Researcher: This site asks an antibody to cover exposed hydrophobic side chains on helices while also accommodating the charged arginines among them. The target is a CdiI immunity protein domain-containing protein from Acidobacteriota, and the binder is an Fv, numbered sequentially along each chain.

Target: MSPMSSRRWPHLASLFGGYLHQDFTAEYGSAPRAVQAALTAVEADKGREVSAEWRRFLNLTQGMDLQARARLLRELAGGSWAPGDEREFEIVSVLMLAAGRL

Starting design: VH: EVQLVQSGAEVKKPGASVKVSCKASGYDFDLYGYHWVRQAPGQGLEWIGGIIPALGRKKYRQKFQGRVTMTADTSTSTVYMELSSLRSEDTAVYYCAREGLGFKPSSGPIFLDVWGQGTLVTVSS VL: DVQVTQSPSSLSASVGDRVTITCRSSQSVDDGYGINGLSWYLHKPGKAPQLLIYEASNRASGVPDRFSGSGSGTDFTLTISSLQPEDFATYYCMQGSPSSFTFGQGTKVEIK

Structure prediction before any mutation:
């Protein structure tokens, strides 16, 4: 089974499929804005589940560089998205972690 | 320089409302959560509530539910706390504080790394 | 409701003393990854609180080496290895789990 399957990452896969699809730039302007829209749309308990999966991803990929992490995220996003630079990854990560707070 | 600057001291009568502002500078306002903490004379620190402006998410301690409203204005990098139906026991110094981002991105727990200077609110007849 | 209790409520100490303050939470603060959301703050009258320790044991930027934090789960300790004149203050722990943000009642450290 792929380490980046939707079965292993149901909440991230749902977010990526719904908000980081092939048209996300036209709809949201950027990946950080798409992620912000997704996390604003869900209730706190769903946000905590997304955040928990993101923390699991960060722990699993500890020590990897951005290129390696981006490859894994592209697979989970069905090819539609991977972070383009360190700044984008940082902003997405901060939003994902914030969803587990409050 | 990273800082939070609060509005000035307020004197209010019982039953009135107060709105305290907290302006952030020196960093990307949208990436952080913000909290309000007060200290009444002779008392310890008491958490009032918090807001995550980027997500529109807020939470208040149950004791303040119904009397407190927290808002944010991203265009001015400012968070606000409004406390209504003031009583003499609400006399306190009110602090705003920013969530820190933790050790590496794997951190989820909250701590308050940058604090405003405090705003004295005095409620007296 | 999470209860957070500090001990002692106050203490008297001399410059150079080793000071230990404990913090106990009624529920575990471990986030499931071994990261404990317990932080320590120093507060002097007329000044804003200052973060000393976050995630149980990490010193905040600019905090001297004499401050250290330890513990996990429900029991935590702040240690000042050699008390300095600027360390006379009130110390607070805070439990900062995603669903609860509770300060301990404070520990006042006074000059003996």
């Amino acid at each position: 089974m792929s380490p980046m399957s939707s079965r292993r990452w149901p909440h991230l896969a749902s977010l990526f499929g719904g908000y980081l699809h092939q048209d996300f730039t036209a709809e949201y302007g950027s990946a950080p804005r798409a992620v912000q829209a997704a996390l604003t749309a869900v209730e706190a308990d769903k946000g905590r589940e997304v955040s928990a999966e993101w923390r699991r991803f960060l722990n699993l990929t500890q020590g990897m560089d951005l290129q390696a992490r981006a490859r894994l995220l592209r697979e989970l996003a069905g090819g539609s998205w991977a972070p383009g630079d360190e700044r984008e990854f940082e902003i997405v990560s901060v939003l994902m972690l914030a969803a587990g707070r409050l | 320089e990273v800082q939070l600057v609060q509005s000035g001291a307020e004197v209010k009568k019982p039953g009135a409302s107060v709105k305290v502002s907290c302006k952030a500078s020196g960093y990307d306002f949208d990436l952080y959560g913000y909290h309000w903490v007060r200290q009444a004379p002779g008392q310890g620190l008491e958490w009032i509530g918090g807001i995550i402006p980027a997500l529109g998410r807020k939470k208040y301690r149950q004791k303040f539910q119904g009397r407190v409203t927290m808002t944010a204005d991203t265009s001015t990098s400012t968070v606000y706390m409004e406390l209504s139906s003031l009583r003499s026991e609400d006399t306190a110094v009110y602090y705003c504080a920013r969530e820190g981002l933790g050790f590496k991105p794997s951190s989820g727990p909250i701590f308050l790394d940058v604090w405003g200077q405090g705003t004295l609110v005095t409620v007296s007849s | 409701d999470v209860q957070v209790t500090q001990s002692p409520s106050s203490l008297s100490a001399s410059v150079g003393d080793r000071v230990t303050i404990t913090c106990r939470s009624s529920q575990s603060v471990d986030d499931g990854y071994g990261i404990n959301g317990l932080s320590w703050y120093l507060h002097k009258p007329g000044k804003a609180p200052q973060l000393l320790i976050y995630e149980a044991s990490n010193r905040a930027s600019g905090v001297p080496d004499r401050f250290s934090g330890s513990g996990s789960g429900t029991d935590f300790t702040l240690t000042i290895s050699s008390l300095q004149p600027e360390d006379f203050a009130t110390y607070y722990c805070m439990q900062g789990s995603p669903s609860s943000f509770t300060f301990g009642q404070g520990t006042k450290v006074e000059i003996k």

Modeller: Every structure and every change in binding I describe is computed, not measured.

Researcher: What does heavy R57Y, in CDR-H2, do?

Modeller: Predicted affinity falls sharply. Heavy Arg57 lies against target Ala44 and Leu102 and hydrogen-bonds to the backbone of target Ala99. Tyrosine probably cannot reproduce that flexible reach, though the variant's pose is too uncertain to show its contacts.

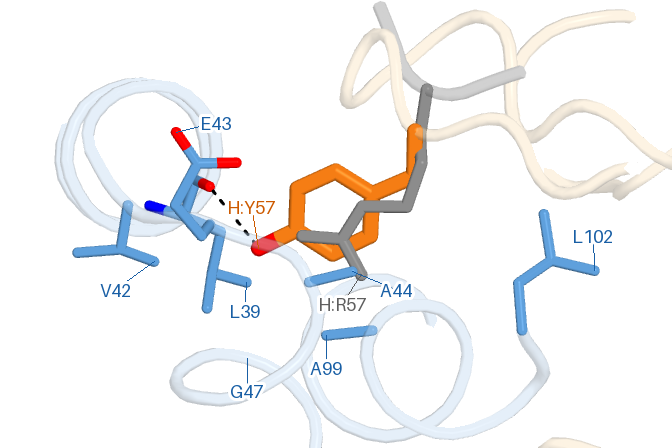
Heavy R57Y near target Ala44, Ala99 and Leu102, with the old side chain gray, the new one orange and target residues blue. Each close-up shows one of several predicted models, with close polar atoms joined by dashes; the text goes by what most predictions agree on, which may be fewer bonds.

Researcher: And histidine there, heavy R57H?

Modeller: It also scores far below the starting design, with no reliable placement. Histidine can donate a hydrogen bond, but it is shorter than arginine and mostly uncharged, so it may miss the target backbone.

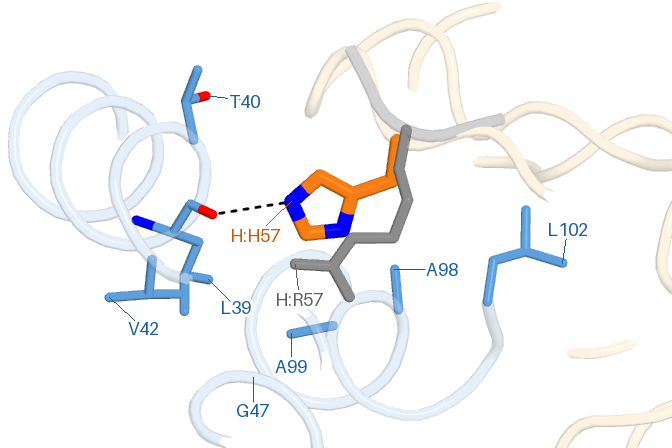
Heavy R57H near target Leu39, Ala99 and Leu102.

Researcher: What about heavy I52E, in the same loop?

Modeller: That is expected to reduce affinity greatly. Heavy Ile52 nestles against target Ala98, Arg101 and Leu102. The glutamate variant has no dependable pose, but I infer that burying a carboxylate costs more than the nearby arginine repays.

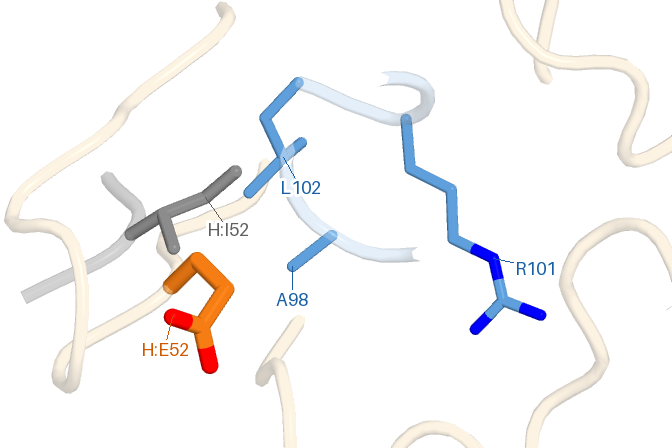
Heavy I52E beside target Ala98, Arg101 and Leu102.

Researcher: How does light Y33D, in CDR-L1, fare?

Modeller: It is predicted to be neutral. Light Tyr33 hydrogen-bonds to the backbone of target Ala52 and rests against target Arg55 and Asn59. Aspartate keeps only the Arg55 contact but adds a salt bridge there, apparently an even trade. The swap is not kept.

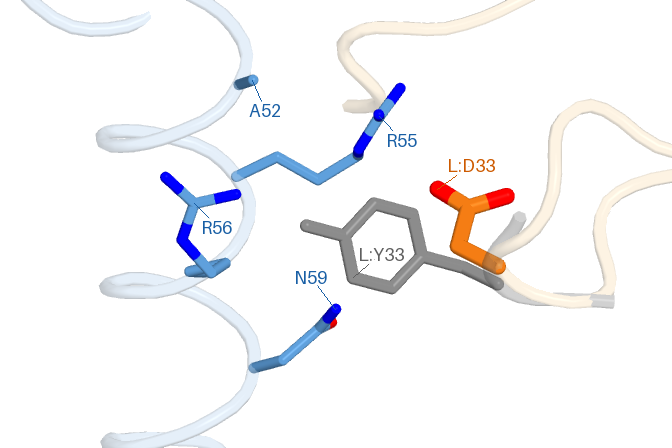
Light Y33D with target Ala52, Arg55, Arg56 and Asn59.

Researcher: What happens with heavy K59L, in CDR-H2?

Modeller: It is predicted to impair binding. Heavy Lys59 leans on target Leu102. Leucine might seem a natural partner, but its shorter, branched shape may fit less well than lysine's slender chain. The variant cannot be placed with confidence, so that is conjecture.

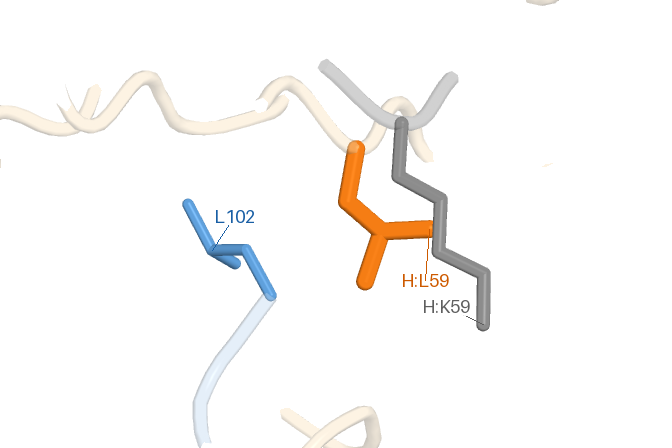
Heavy K59L beside target Leu102.

Researcher: And heavy S106D, in CDR-H3?

Modeller: Predicted affinity is about unchanged. The serine only grazes target Leu58, and aspartate makes fuller contact with it, while light Tyr33 loses its hydrogen bond to target Ala52. These may cancel, and the starting design remains the current lead.

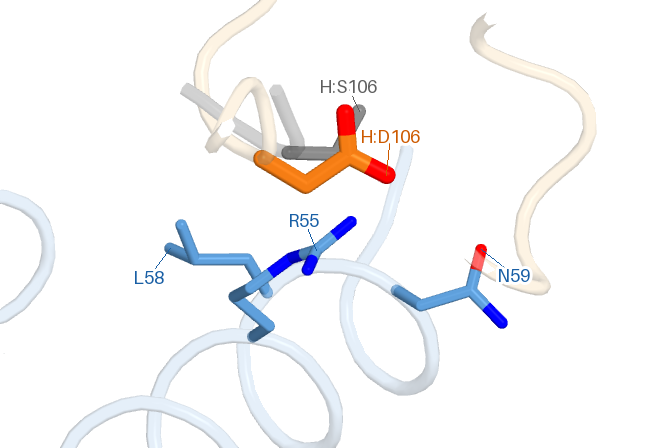
Heavy S106D with target Arg55, Leu58 and Asn59.

Researcher: What does heavy G50R do in CDR-H2?

Modeller: It is predicted to be strongly deleterious. Heavy Gly50 just brushes target Leu102, and arginine yields no trustworthy pose. There is probably too little room for a long, charged side chain.

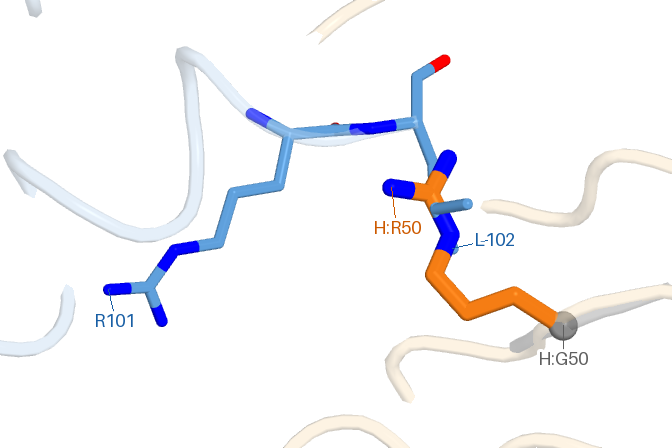
Heavy G50R near target Arg101 and Leu102, with the variant superimposed on the earlier design's pose.

Researcher: Back in CDR-L1, what about light Y33Q?

Modeller: It scores about level with the current lead and is not kept. Glutamine gives up the tyrosine's hydrogen bond and packing, merely skimming target Ala52, Arg55, Arg56 and Asn59. Together with the aspartate variant, this suggests the ring contributes little in this design.

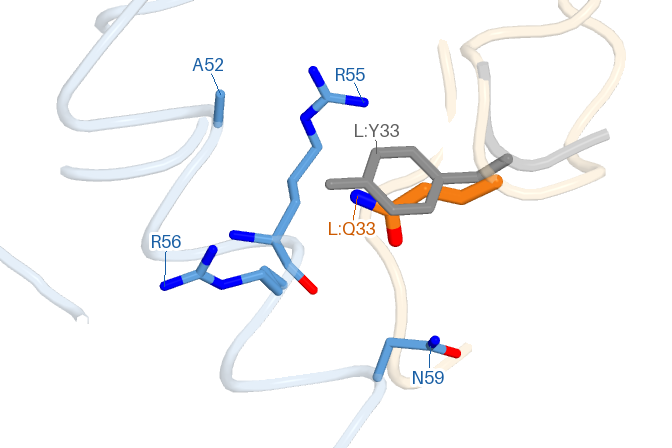
Light Y33Q with target Ala52, Arg55, Arg56 and Asn59.

Researcher: How about heavy G50Y?

Modeller: Predicted affinity falls steeply. Glycine's glancing contact with target Leu102 gives way to an uncertain pose. Since a neutral ring fares like arginine, bulk is the likelier problem than charge.

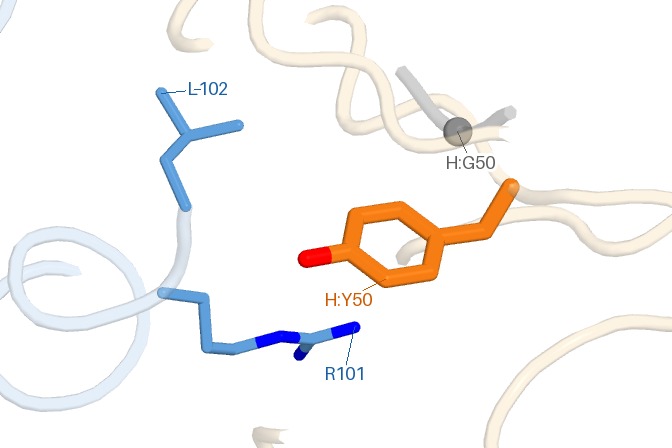
Heavy G50Y beside target Arg101 and Leu102.

Researcher: And heavy R57F?

Modeller: That is predicted to impair binding severely, again without a credible pose. Phenylalanine's side chain cannot make arginine's hydrogen bond to target Ala99. Tyrosine and histidine have donors and also fare badly, so arginine's length, charge or geometry seems to matter.

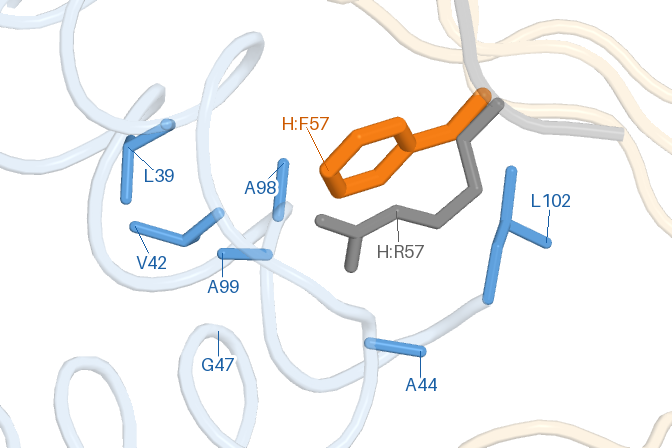
Heavy R57F near target Ala44, Ala99 and Leu102.

Researcher: What does light I35Y, in CDR-L1, do?

Modeller: It is expected to enhance affinity greatly, and the variant becomes the current lead. Isoleucine has no consistent contact with the target. Tyrosine lies against target Arg55 and Arg101 and hydrogen-bonds to Arg55 and the backbone of target Leu97. A ring tipped with a hydroxyl plausibly suits this spot, offering arginines both a flat face and a polar partner.

The surroundings shift too. Heavy Arg57 gains packing against target Ala99 and a hydrogen bond to the backbone of target Arg101. Light Asp31 loses its salt bridge to target Arg55, while light Tyr33 stops packing against that arginine and trades its hydrogen bond to target Ala52 for packing.

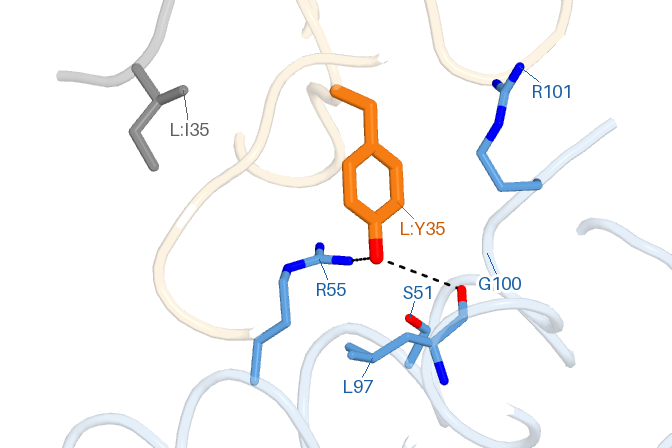
Light I35Y with target Arg55, Leu97 and Arg101, with the old binder superimposed on the new pose.

Researcher: On that background, what about heavy K104Y, in CDR-H3?

Modeller: It scores below the current lead. Neither lysine nor tyrosine touches the target consistently, so the contacts do not explain the drop.

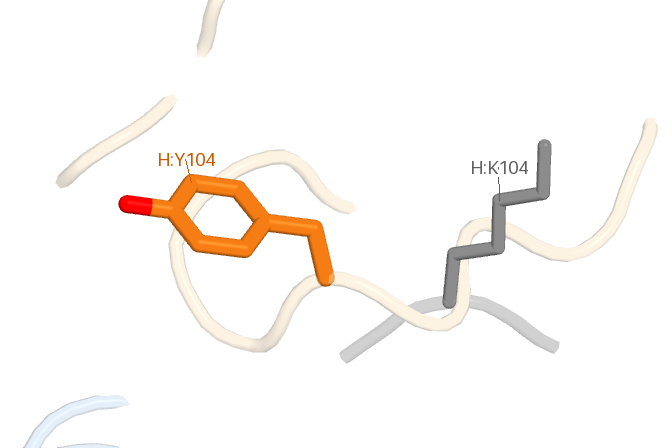
Heavy K104Y, with no target residue near enough to draw.

Researcher: And heavy S107G, in the same loop?

Modeller: Predicted affinity falls a long way. Serine has no lasting target contact, and glycine only brushes target Arg55 and Leu97. Elsewhere, the backbones of light Ser97 and Pro98 lose their hydrogen bonds to target Arg101, and heavy Arg57 loses its packing against target Ala99. Light Asp31 regains its salt bridge and light Phe101 meets target Leu102, evidently without compensating. Glycine may loosen the loop and unsettle its neighbours.

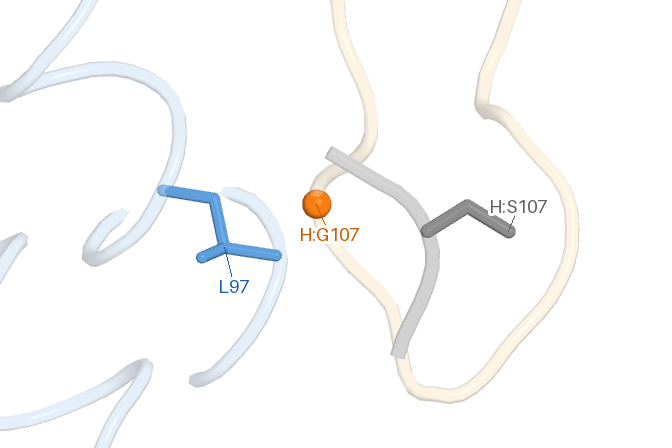
Heavy S107G near target Leu97, with the old binder superimposed on the new pose.

Researcher: How does heavy F103S, also in CDR-H3, fare?

Modeller: It is expected to reduce affinity. Phenylalanine grazes target Glu90, whereas serine makes no stable contact. Light Asp31 and Tyr33 recover their salt bridge and packing with target Arg55, but light Pro98 loses its backbone hydrogen bond to target Arg101. Perhaps the ring helps support the loop's shape.

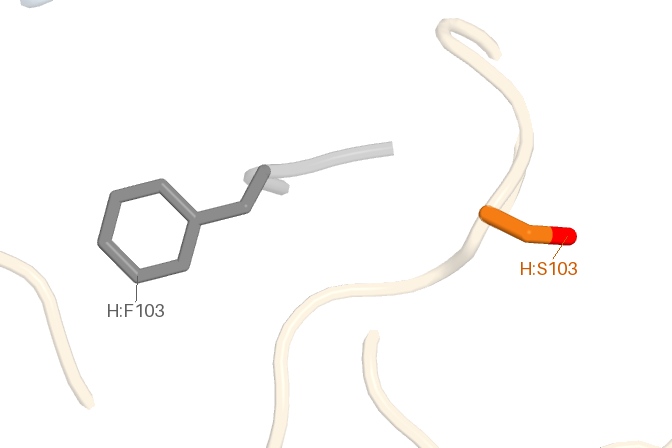
Heavy F103S, with the old binder superimposed on the new pose and no target residue near enough to draw.

Researcher: What about light P98L, in CDR-L3?

Modeller: It is predicted to be highly deleterious. The proline's backbone hydrogen-bonds to target Arg101 and to the backbone of target Leu102, and leucine keeps neither bond. Heavy Leu31 also comes away from target Val94, and heavy Arg57 loses the contacts it gained with light I35Y, although the light Asp31 salt bridge returns. Proline's rigidity probably holds the backbone in position for bonding.

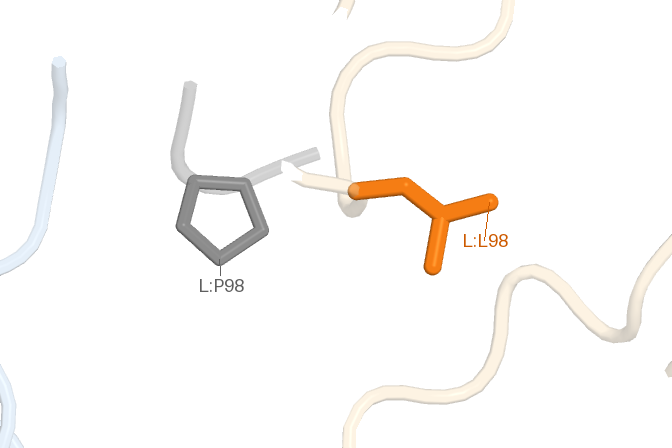
Light P98L, with the old binder superimposed on the new pose and no target residue near enough to draw.

Researcher: And heavy L101F, in CDR-H3?

Modeller: Predicted affinity rises, and this variant becomes the current lead. Leucine covers target Val94 and Ala98, and phenylalanine keeps both while reaching target Arg101. Heavy Phe103 also settles against target Phe89 and Ser93, while light Tyr33 loses its packing with target Ala52. The larger ring seems to cover this largely hydrophobic helix face more fully.

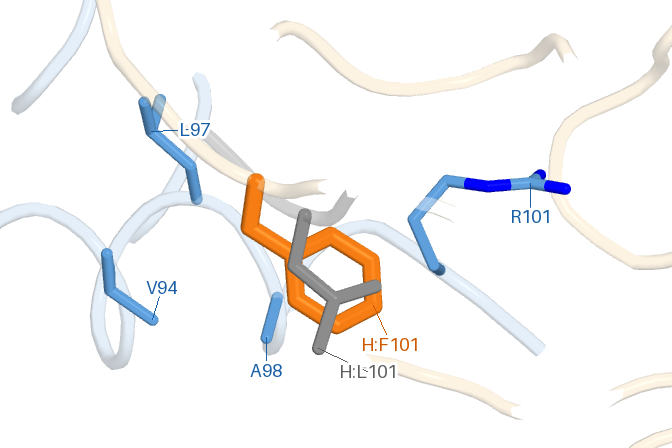
Heavy L101F with target Val94, Leu97, Ala98 and Arg101.

Researcher: Which design comes out best overall?

Modeller: The one carrying light I35Y and heavy L101F. Its predicted affinity is far above that of the start, and its interface is modelled with confidence.

Final design: VH: EVQLVQSGAEVKKPGASVKVSCKASGYDFDLYGYHWVRQAPGQGLEWIGGIIPALGRKKYRQKFQGRVTMTADTSTSTVYMELSSLRSEDTAVYYCAREGFGFKPSSGPIFLDVWGQGTLVTVSS VL: DVQVTQSPSSLSASVGDRVTITCRSSQSVDDGYGYNGLSWYLHKPGKAPQLLIYEASNRASGVPDRFSGSGSGTDFTLTISSLQPEDFATYYCMQGSPSSFTFGQGTKVEIK

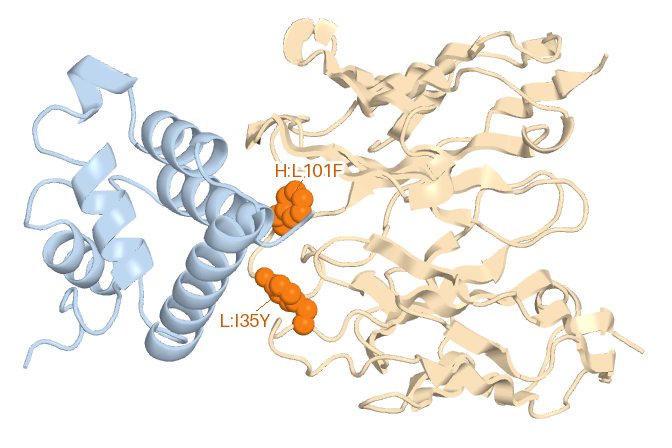
The whole final complex, with the target pale blue, the binder pale orange and side chains that differ from the start as orange spheres.

Researcher: So what does this target want from a binder?

Modeller: The predictions favor surrounding target Arg101 and Leu102. The arginine takes a salt bridge from heavy Glu99, packing from heavy Ile52, Phe101, Pro109 and Ile110, and backbone hydrogen bonds from light Ser97 and Pro98. Around the leucine, they favor arginine at heavy 57, lysine at heavy 59, a hydrophobic side chain at heavy 52 and glycine at heavy 50.

They also favor aromatic rings along the helices: tyrosine at light 35, which in the final model retains only its packing against target Arg55, and phenylalanine at heavy 101 and 103. Light 33 and heavy 106 tolerate the polar swaps tried, and the light Asp31 salt bridge appears dispensable.

They disfavor bulk at heavy 50, an acid at heavy 52 and rings at heavy 57. They also argue for keeping light Pro98 and heavy Lys104 and Ser107, which may matter through loop shape even where direct contact is absent.